# Replacements in a minibinder against a Mov34/MPN/PAD-1 family protein

The target was a Mov34/MPN/PAD-1 family protein from Gammaproteobacteria.

Target sequence: MDAITPENLKTMFEHGVRQYPQECCGMLFSNGGVHQATNIQQQLHEQNPEVYERGADMGYAFSISDIKLLANSFETPNPAVVIYHSHPDVGAYFSEEDKSKALFCGEPVYPVSYLVLDIRKGAPFGAKLFHFFDSDFHCTETFDEEGRRVNQLRTMST

Starting binder sequence: QRRRRIAKLKRLFQEALDAAMAKSSDPEKRERAERIVEEELERRDDDNIDRALSELIRRLEEIFQ

A model of the two together, with the target as the first chain:
């Protein structure tokens, strides 16, 4: 993903650190611009805990203005290409909950990759990028805490 | 295909409605918002999903902003 750079990944890490121990969320556009979204998961949980069983420490949800920005972007030459969120203290993996948000009837809801930020004890520990192909999400890129790619050859080798 | 597309639209519309209602507990605004969602779902079933979602949100924002 050429749109992810050390500079904008640092911006996303800083967002995750500020929101810790809650999840942060946002989007990255094809030109490399980062939008730091508002995670409204806590409000959804407080208003309807039977539907939204997780708080902002274990889930994320975009505000209505952020959903609009995301949807509108796909009609422009600068679409969203990545949705990012952070995992506080559990590592960068794409959970069943993450998949259930990203998929509808086995197909992607949005034409984007998902970047999961590993934030532990209020510090960045790296990130992993997940892309949909072959009927599932796969880790295609791994980044260290400095925003450098570390496993592109390892994904291919074993 | 068409039924899956409408079902996807219903899910996205519900998520947008929930996000809008997170701003306010006013029951009159909630009732108006629910009616708007029903109206937009009854419109043409061949709409671009991103445009349909964006138009719904524009209408919801008028209620809660």
């Amino acid at each position: 993903m050429d749109a992810i750079t050390p500079e904008n990944l640092k911006t996303m890490f800083e967002h995750g650190v500020r929101q810790y121990p809650q999840e942060c969320c946002g989007m990255l556009f094809s030109n490399g611009g980062v939008h730091q979204a508002t995670n409204i998961q806590q409000q959804l949980h407080e208003q309807n805990p039977e539907v939204y069983e997780r708080g902002a420490d274990m889930g994320y949800a975009f505000s209505i203005s952020d959903i609009k920005l995301l949807a509108n972007s796909f009609e422009t030459p600068n679409p969203a290409v990545v949705i990012y969120h952070s995992h506080p203290d559990v590592g960068a993996y794409f959970s069943e909950e993450d998949k259930s948000k990203a998929l509808f009837c086995g197909e992607p809801v949005y034409p984007v990759s998902y970047l999961v930020l590993d934030i532990r004890k209020g510090a960045p520990f790296g990130a992993k990028l997940f892309h949909f192909f072959d009927s599932d999400f796969h880790c295609t890129e791994t980044f260290d805490e400095e925003g450098r790619r570390v496993n592109q050859l390892r994904t291919m080798s074993t | 295909q068409r039924r899956r597309r409408i079902a996807k639209l219903k899910r996205l519309f519900q998520e947008a409605l929930d996000a809008a209602m997170a701003k306010s507990s006013d029951p009159e605004k909630r009732e108006r918002a629910e009616r708007i969602v029903e109206e937009e779902l009854e419109r043409r079933d061949d709409d671009n999903i991103d445009r349909a979602l964006s138009e719904l949100i524009r209408r919801l924002e008028e209620i809660f902003q």

Every structure and binding outcome described here was predicted by computation rather than measured.

## p.Ala22His, p.Arg30Gln and p.Arg58Met

The first design combined p.Ala22His, p.Arg30Gln and p.Arg58Met, one in each binder helix, and was predicted to impair binding. In helix 1, Ala22 had only grazed the target, whereas His22 lay against target Ile40 and Gln43 and hydrogen-bonded through its backbone to Gln47. Binder position 30 still made no lasting contact, and position 58 still just brushed target Lys68. The added contacts did not explain the setback. The starting sequence remained the working design.

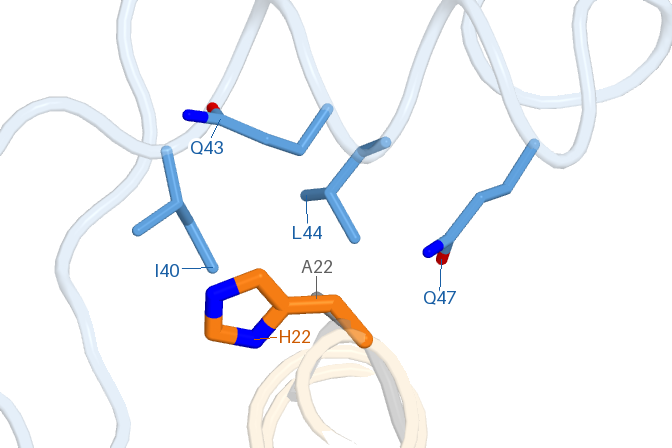
The p.Ala22His replacement beside target Ile40, Gln43, Leu44 and Gln47, with the old side chain gray, the new one orange and target residues blue. The close-ups each come from a single predicted structure, whose polar contacts are dashed; the description keeps to bonds found in a majority of the models.

## p.Arg11Phe, p.Ala22Tyr and p.Ser24Thr

Together, p.Arg11Phe, p.Ala22Tyr and p.Ser24Thr were predicted to impair binding. Arg11, in helix 1, had hydrogen-bonded to the target backbone at Ser100, Lys101 and Leu103 while resting on Phe104. Phenylalanine kept the Phe104 contact but had no side-chain donors for those bonds. Binder Tyr22 made the same contacts as histidine had, and loop position 24 stayed uninvolved. Losing the arginine's bonds was a plausible cause, although it was not tested alone.

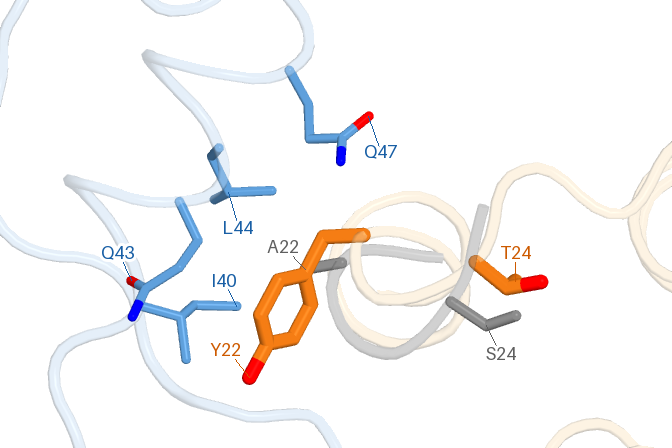
The p.Ala22Tyr and p.Ser24Thr replacements, with target Ile40, Gln43, Leu44 and Gln47.

## p.Leu12Glu

On its own, p.Leu12Glu was predicted to impair binding severely. Leu12, in helix 1, had lightly touched target Val109 and Tyr110, and with glutamate the binder could no longer be placed reliably. A charge beside these largely nonpolar side chains may have been costly, or the leucine may have supported the binder's own fold.

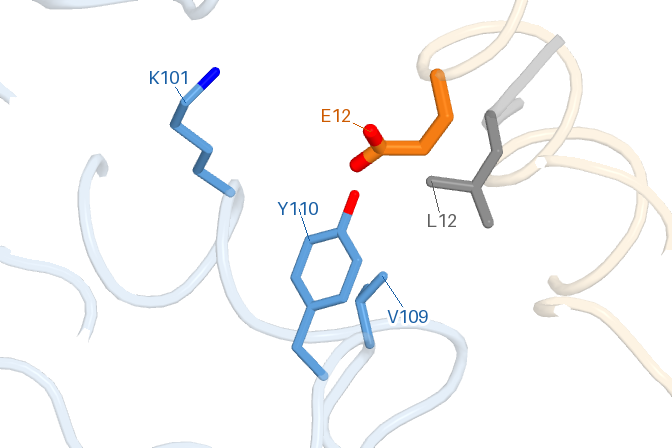
The p.Leu12Glu replacement, with target Lys101, Val109 and Tyr110.

## p.Lys8Phe, p.Ile57Phe and p.Glu61Tyr

A design carrying p.Lys8Phe, p.Ile57Phe and p.Glu61Tyr was predicted to impair binding greatly. Lys8, in helix 1, had contacted target Phe104 and Val109 and bonded to the Val109 backbone. In helix 3, Ile57 had nestled among target Ile64, Ile67 and Lys68, while binder Glu61 formed a salt bridge with that lysine. No trustworthy arrangement emerged for the variant, so crowding by the rings and loss of the charge pair remained only possible explanations.

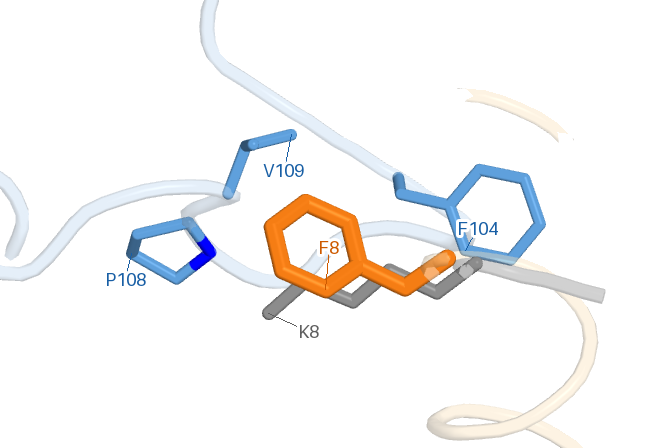
The p.Lys8Phe replacement, with the variant laid onto the earlier design's pose beside target Phe104, Pro108 and Val109.

## p.Arg11Lys, p.Ala20Val and p.Ile57Met

Next came p.Arg11Lys, p.Ala20Val and p.Ile57Met, which were predicted to impair binding sharply. The binder's position became uncertain, leaving only the old contacts as a guide. Lysine retains the charge of Arg11 but lacks its broad guanidinium group, which can reach several backbone oxygens at once. Valine added bulk where binder Ala20 had skimmed target Ile64, and flexible methionine replaced the branched Ile57. Any of these could have contributed.

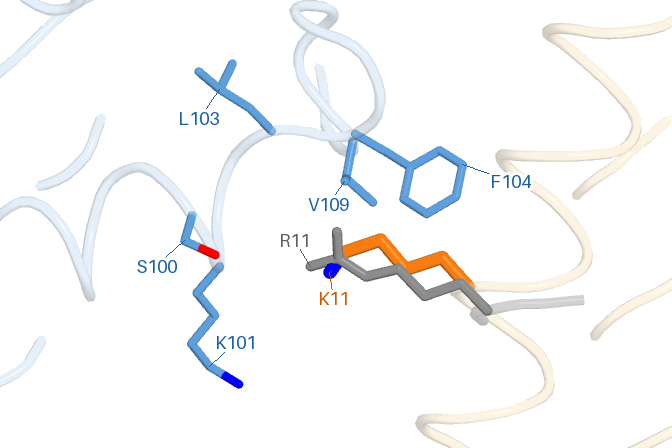
The p.Arg11Lys replacement, with target Ser100, Lys101, Leu103, Phe104 and Val109.

## p.Met21Tyr, p.Ser54Leu and p.Ile57Phe

The combination of p.Met21Tyr, p.Ser54Leu and p.Ile57Phe was predicted to impair binding severely. In the working design, the backbone of Met21 had bonded to target Gln47, and binder Ser54 to target Asn72. The variant gave no dependable complex. It shared a change at Ile57 with the previous two designs, suggesting that shape mattered there, although none of them isolated that position.

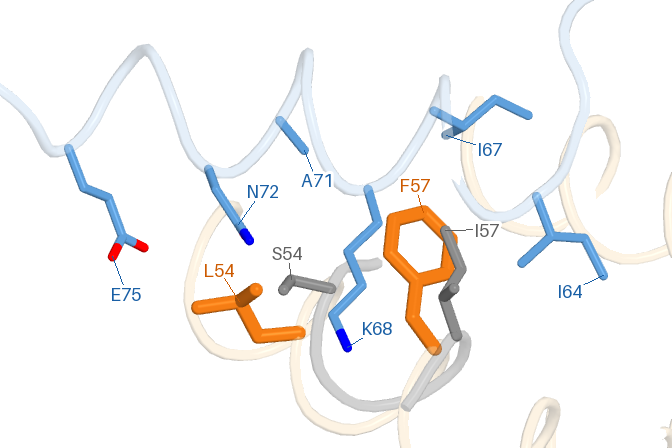
The p.Ile57Phe and p.Ser54Leu replacements, with target Ile64, Ile67, Lys68, Ala71, Asn72 and Glu75.

## p.Ala16Phe

The single replacement p.Ala16Phe was predicted to impair binding greatly. Ala16, in helix 1, had sat just within reach of target Ile64 and Ile67. Those hydrophobic neighbors would suit phenylalanine chemically, yet the variant found no convincing placement. There was probably too little room for the ring, a reminder that a light contact need not mean empty space.

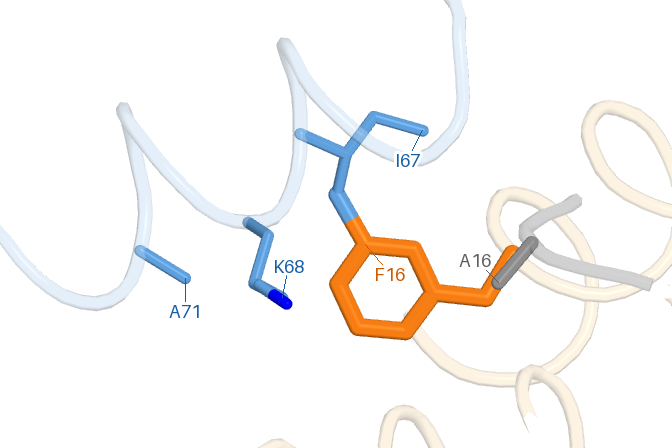
The p.Ala16Phe replacement, with target Ile67, Lys68 and Ala71.

## p.Lys8Trp, p.Glu15Phe and p.Met21Thr

Changing helix 1 with p.Lys8Trp, p.Glu15Phe and p.Met21Thr was predicted to impair binding by a wide margin. Binder Lys8 had lain across target Phe104 and Val109, Glu15 had grazed target Ile67, and the Met21 backbone had bonded to target Gln47. The new contacts could not be established. Two large rings may have fitted poorly, and threonine favors helices less than methionine does, but these effects were not separated.

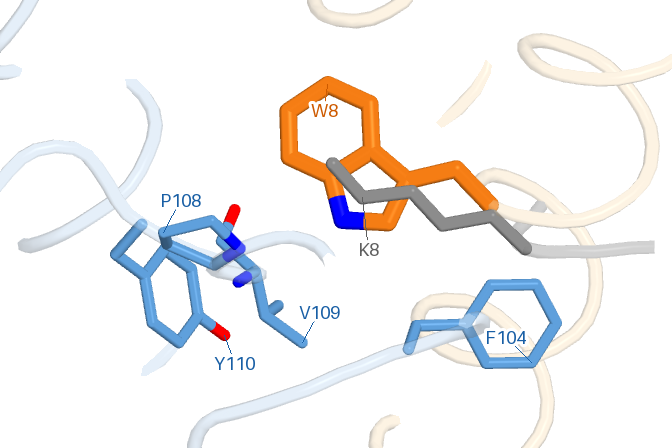
The p.Lys8Trp replacement, with target Phe104, Pro108, Val109 and Tyr110.

## p.Ala19Asp

Introducing p.Ala19Asp was predicted to impair binding severely. The methyl group of Ala19, in helix 1, had rested directly on target Ile64, and with aspartate the model settled on no reliable pose. A carboxylate pressed against isoleucine would lose water without gaining a polar partner, which likely made the charge hard to accommodate.

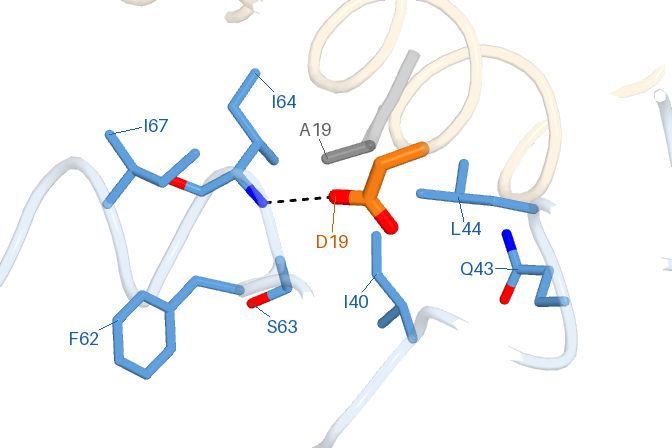
The p.Ala19Asp replacement, with target Ile40, Gln43, Leu44, Phe62, Ser63, Ile64 and Ile67.

## p.Lys8Arg

The replacement p.Lys8Arg was predicted to impair binding greatly. Arginine kept the positive charge and still lay against target Phe104 and Val109, but lacked lysine's hydrogen bond to the Val109 backbone. That difference did not readily account for so large an effect. The broader end of arginine may have suited this nonpolar patch poorly.

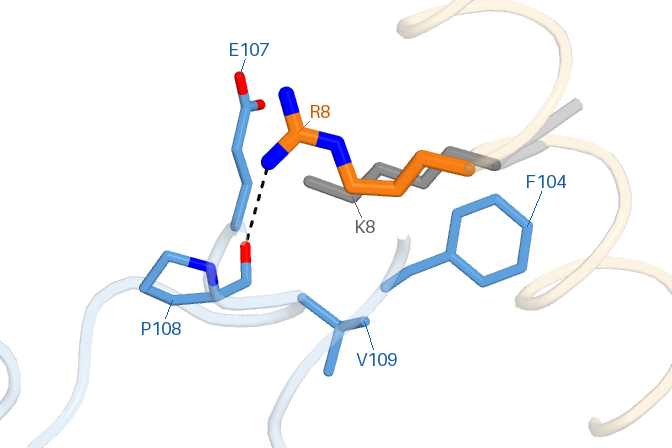
The p.Lys8Arg replacement, with target Phe104, Glu107, Pro108 and Val109.

## p.Met21Gln, p.Arg51Leu and p.Leu53Glu

When p.Met21Gln, p.Arg51Leu and p.Leu53Glu were combined, they were predicted to impair binding sharply. In helix 3, Arg51 had paired with target Glu75, and binder Leu53 had covered target Ile67 and Ala71. The variant could not be positioned with confidence. Removing a salt bridge while bringing a charge to a hydrophobic surface offered a likely explanation, though the change at position 21 could also have mattered.

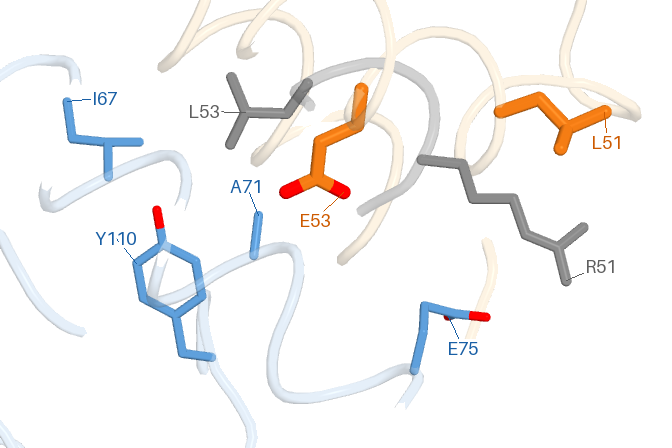
The p.Leu53Glu and p.Arg51Leu replacements, with the variant laid onto the earlier design's pose beside target Ile67, Ala71, Glu75 and Tyr110.

## p.Asp50Tyr

On its own, p.Asp50Tyr was predicted to improve binding. Asp50, in helix 3, had touched target Phe74 while holding its negative charge near that of target Glu75. Tyrosine removed this pairing of like charges, spread across target Ala71, Phe74, Tyr110 and Pro111, and hydrogen-bonded to the Val109 backbone. Reduced repulsion and broader packing probably both helped.

Elsewhere, binder Arg4 gained a salt bridge with target Glu107, binder Leu12 settled against target Tyr110, and the hydrogen bond from binder Lys8 moved along the target backbone from Val109 to Pro108. This became the working design.

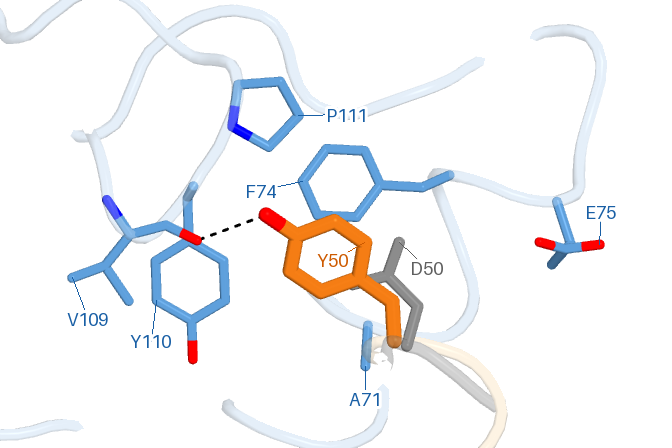
The p.Asp50Tyr replacement, with target Ala71, Phe74, Glu75, Val109, Tyr110 and Pro111.

## p.Tyr50Phe

Against the new working design, p.Tyr50Phe was predicted to leave binding essentially unchanged. Phenylalanine preserved the contacts with target Ala71, Phe74, Tyr110 and Pro111 but lost the hydroxyl's bond to the Val109 backbone, which binder Lys8 engaged again. This suggested that the hydroxyl was dispensable and that the earlier gain came from the ring, the removal of charge, or both. Tyr50 was retained.

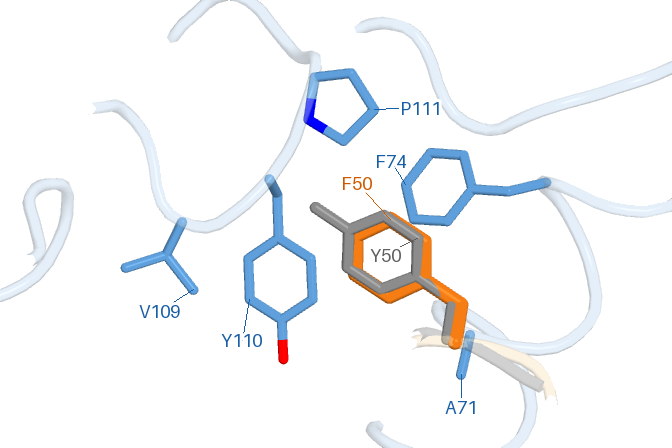
The p.Tyr50Phe replacement, with target Ala71, Phe74, Val109, Tyr110 and Pro111.

## p.Ala16Gly, p.Arg51Met and p.Leu53Ile

A design adding p.Ala16Gly, p.Arg51Met and p.Leu53Ile was predicted to impair binding severely. Binder Met51 still touched target Glu75 but could not form arginine's salt bridge. Binder Ile53 only skimmed target Ile67 and Ala71, where leucine had sat snugly. Gly16 kept alanine's faint contacts, although glycine tends to destabilize helices. Each change offered a possible cost, and none was carried forward.

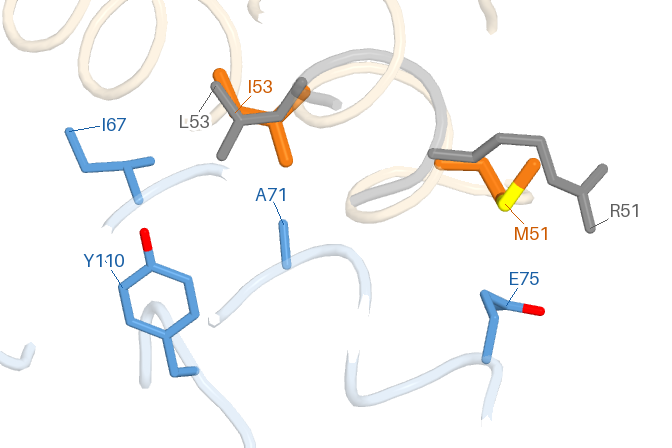
The p.Leu53Ile and p.Arg51Met replacements, with target Ile67, Ala71, Glu75 and Tyr110.

## p.Lys8Leu, p.Ala22Val and p.Ser54Val

Together, p.Lys8Leu, p.Ala22Val and p.Ser54Val were predicted to improve binding. Binder Leu8 stayed against target Phe104 and Val109, giving up lysine's charge and its bond to the Pro108 backbone. Val22 turned alanine's glancing touch into firm contact with target Gln43 and Leu44. Val54 traded serine's hydrogen bond to target Asn72 for packing against Ala71 and Asn72. Meanwhile, binder Leu12 lost its packing against target Tyr110.

Modestly sized nonpolar side chains apparently outweighed the lost bonds, though no single replacement could be credited. All three joined Tyr50 in the working design.

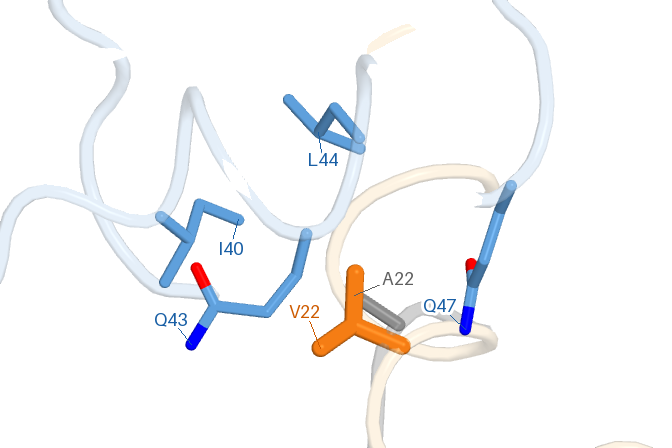
The p.Ala22Val replacement, with target Ile40, Gln43, Leu44 and Gln47.

## p.Ile57Gln

Introducing p.Ile57Gln was predicted to impair binding greatly. Glutamine still contacted target Ile64, Ile67 and Lys68 and even added a hydrogen bond to the Lys68 backbone, while binder Glu61 stopped packing against that lysine. The new bond probably could not repay the cost of putting a polar amide where a branched hydrocarbon had fitted. Ile57 was kept.

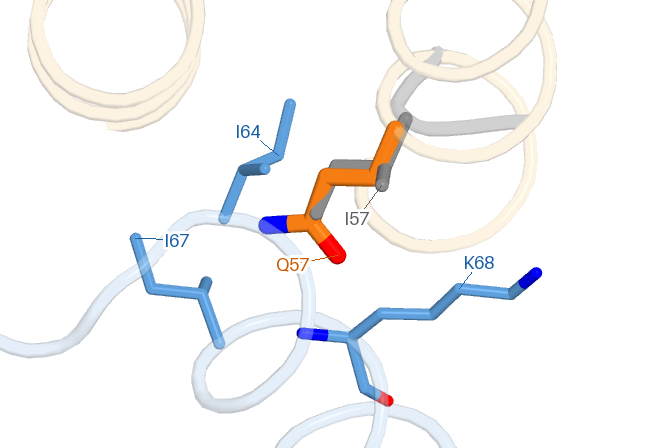
The p.Ile57Gln replacement, with target Ile64, Ile67 and Lys68.

## The design with p.Lys8Leu, p.Ala22Val, p.Asp50Tyr and p.Ser54Val

The best design overall carried these four replacements. Together they were predicted to improve binding over the starting sequence, and the interface was modelled with confidence.

Final binder sequence: QRRRRIALLKRLFQEALDAAMVKSSDPEKRERAERIVEEELERRDDDNIYRALVELIRRLEEIFQ

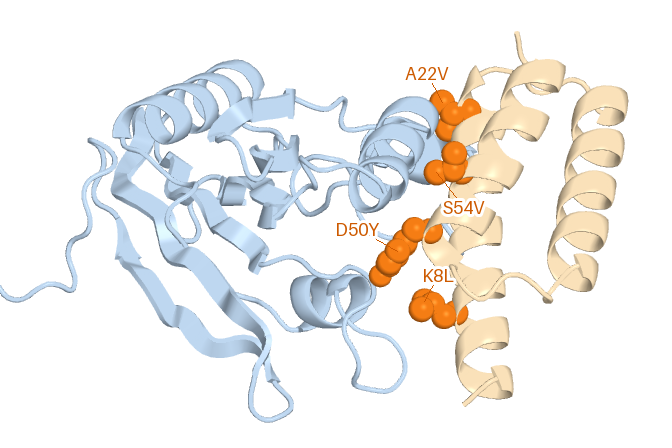
The whole final complex, with the target pale blue, the binder pale orange and the side chains that differ from the start as orange spheres.

## What the predictions favored against this target

Helices 1 and 3 carried the interface. Along target Ile64, Ile67 and Ala71, the predictions favored closely fitting nonpolar binder residues: small Ala19, with Ala16 nearby, and aliphatic Leu53, Val54, Ile57 and the untested Leu60. At position 50 they favored an uncharged aromatic ring, tyrosine or phenylalanine, against target Phe74, Tyr110 and Pro111. Leucine at 8 and valine at 22 and 54 were favored as a set.

The best design also retained polar anchors: binder Arg11 on the target backbone at Ser100, Lys101 and Leu103, Asp18 on target Tyr52, and salt bridges from Arg51 and Glu61 to target Glu75 and Lys68, respectively. None was tested alone.

The predictions argued against negative charge at binder positions 12, 19 and 50, a bulky ring at 16, arginine at 8 and glutamine at 57. Rings at 8, 22 and 57, and changes to Arg11, Arg51 or Leu53, also fared poorly, though only in combinations. Overall, matching side-chain size and polarity to the local surface appeared to matter more than adding hydrogen bonds.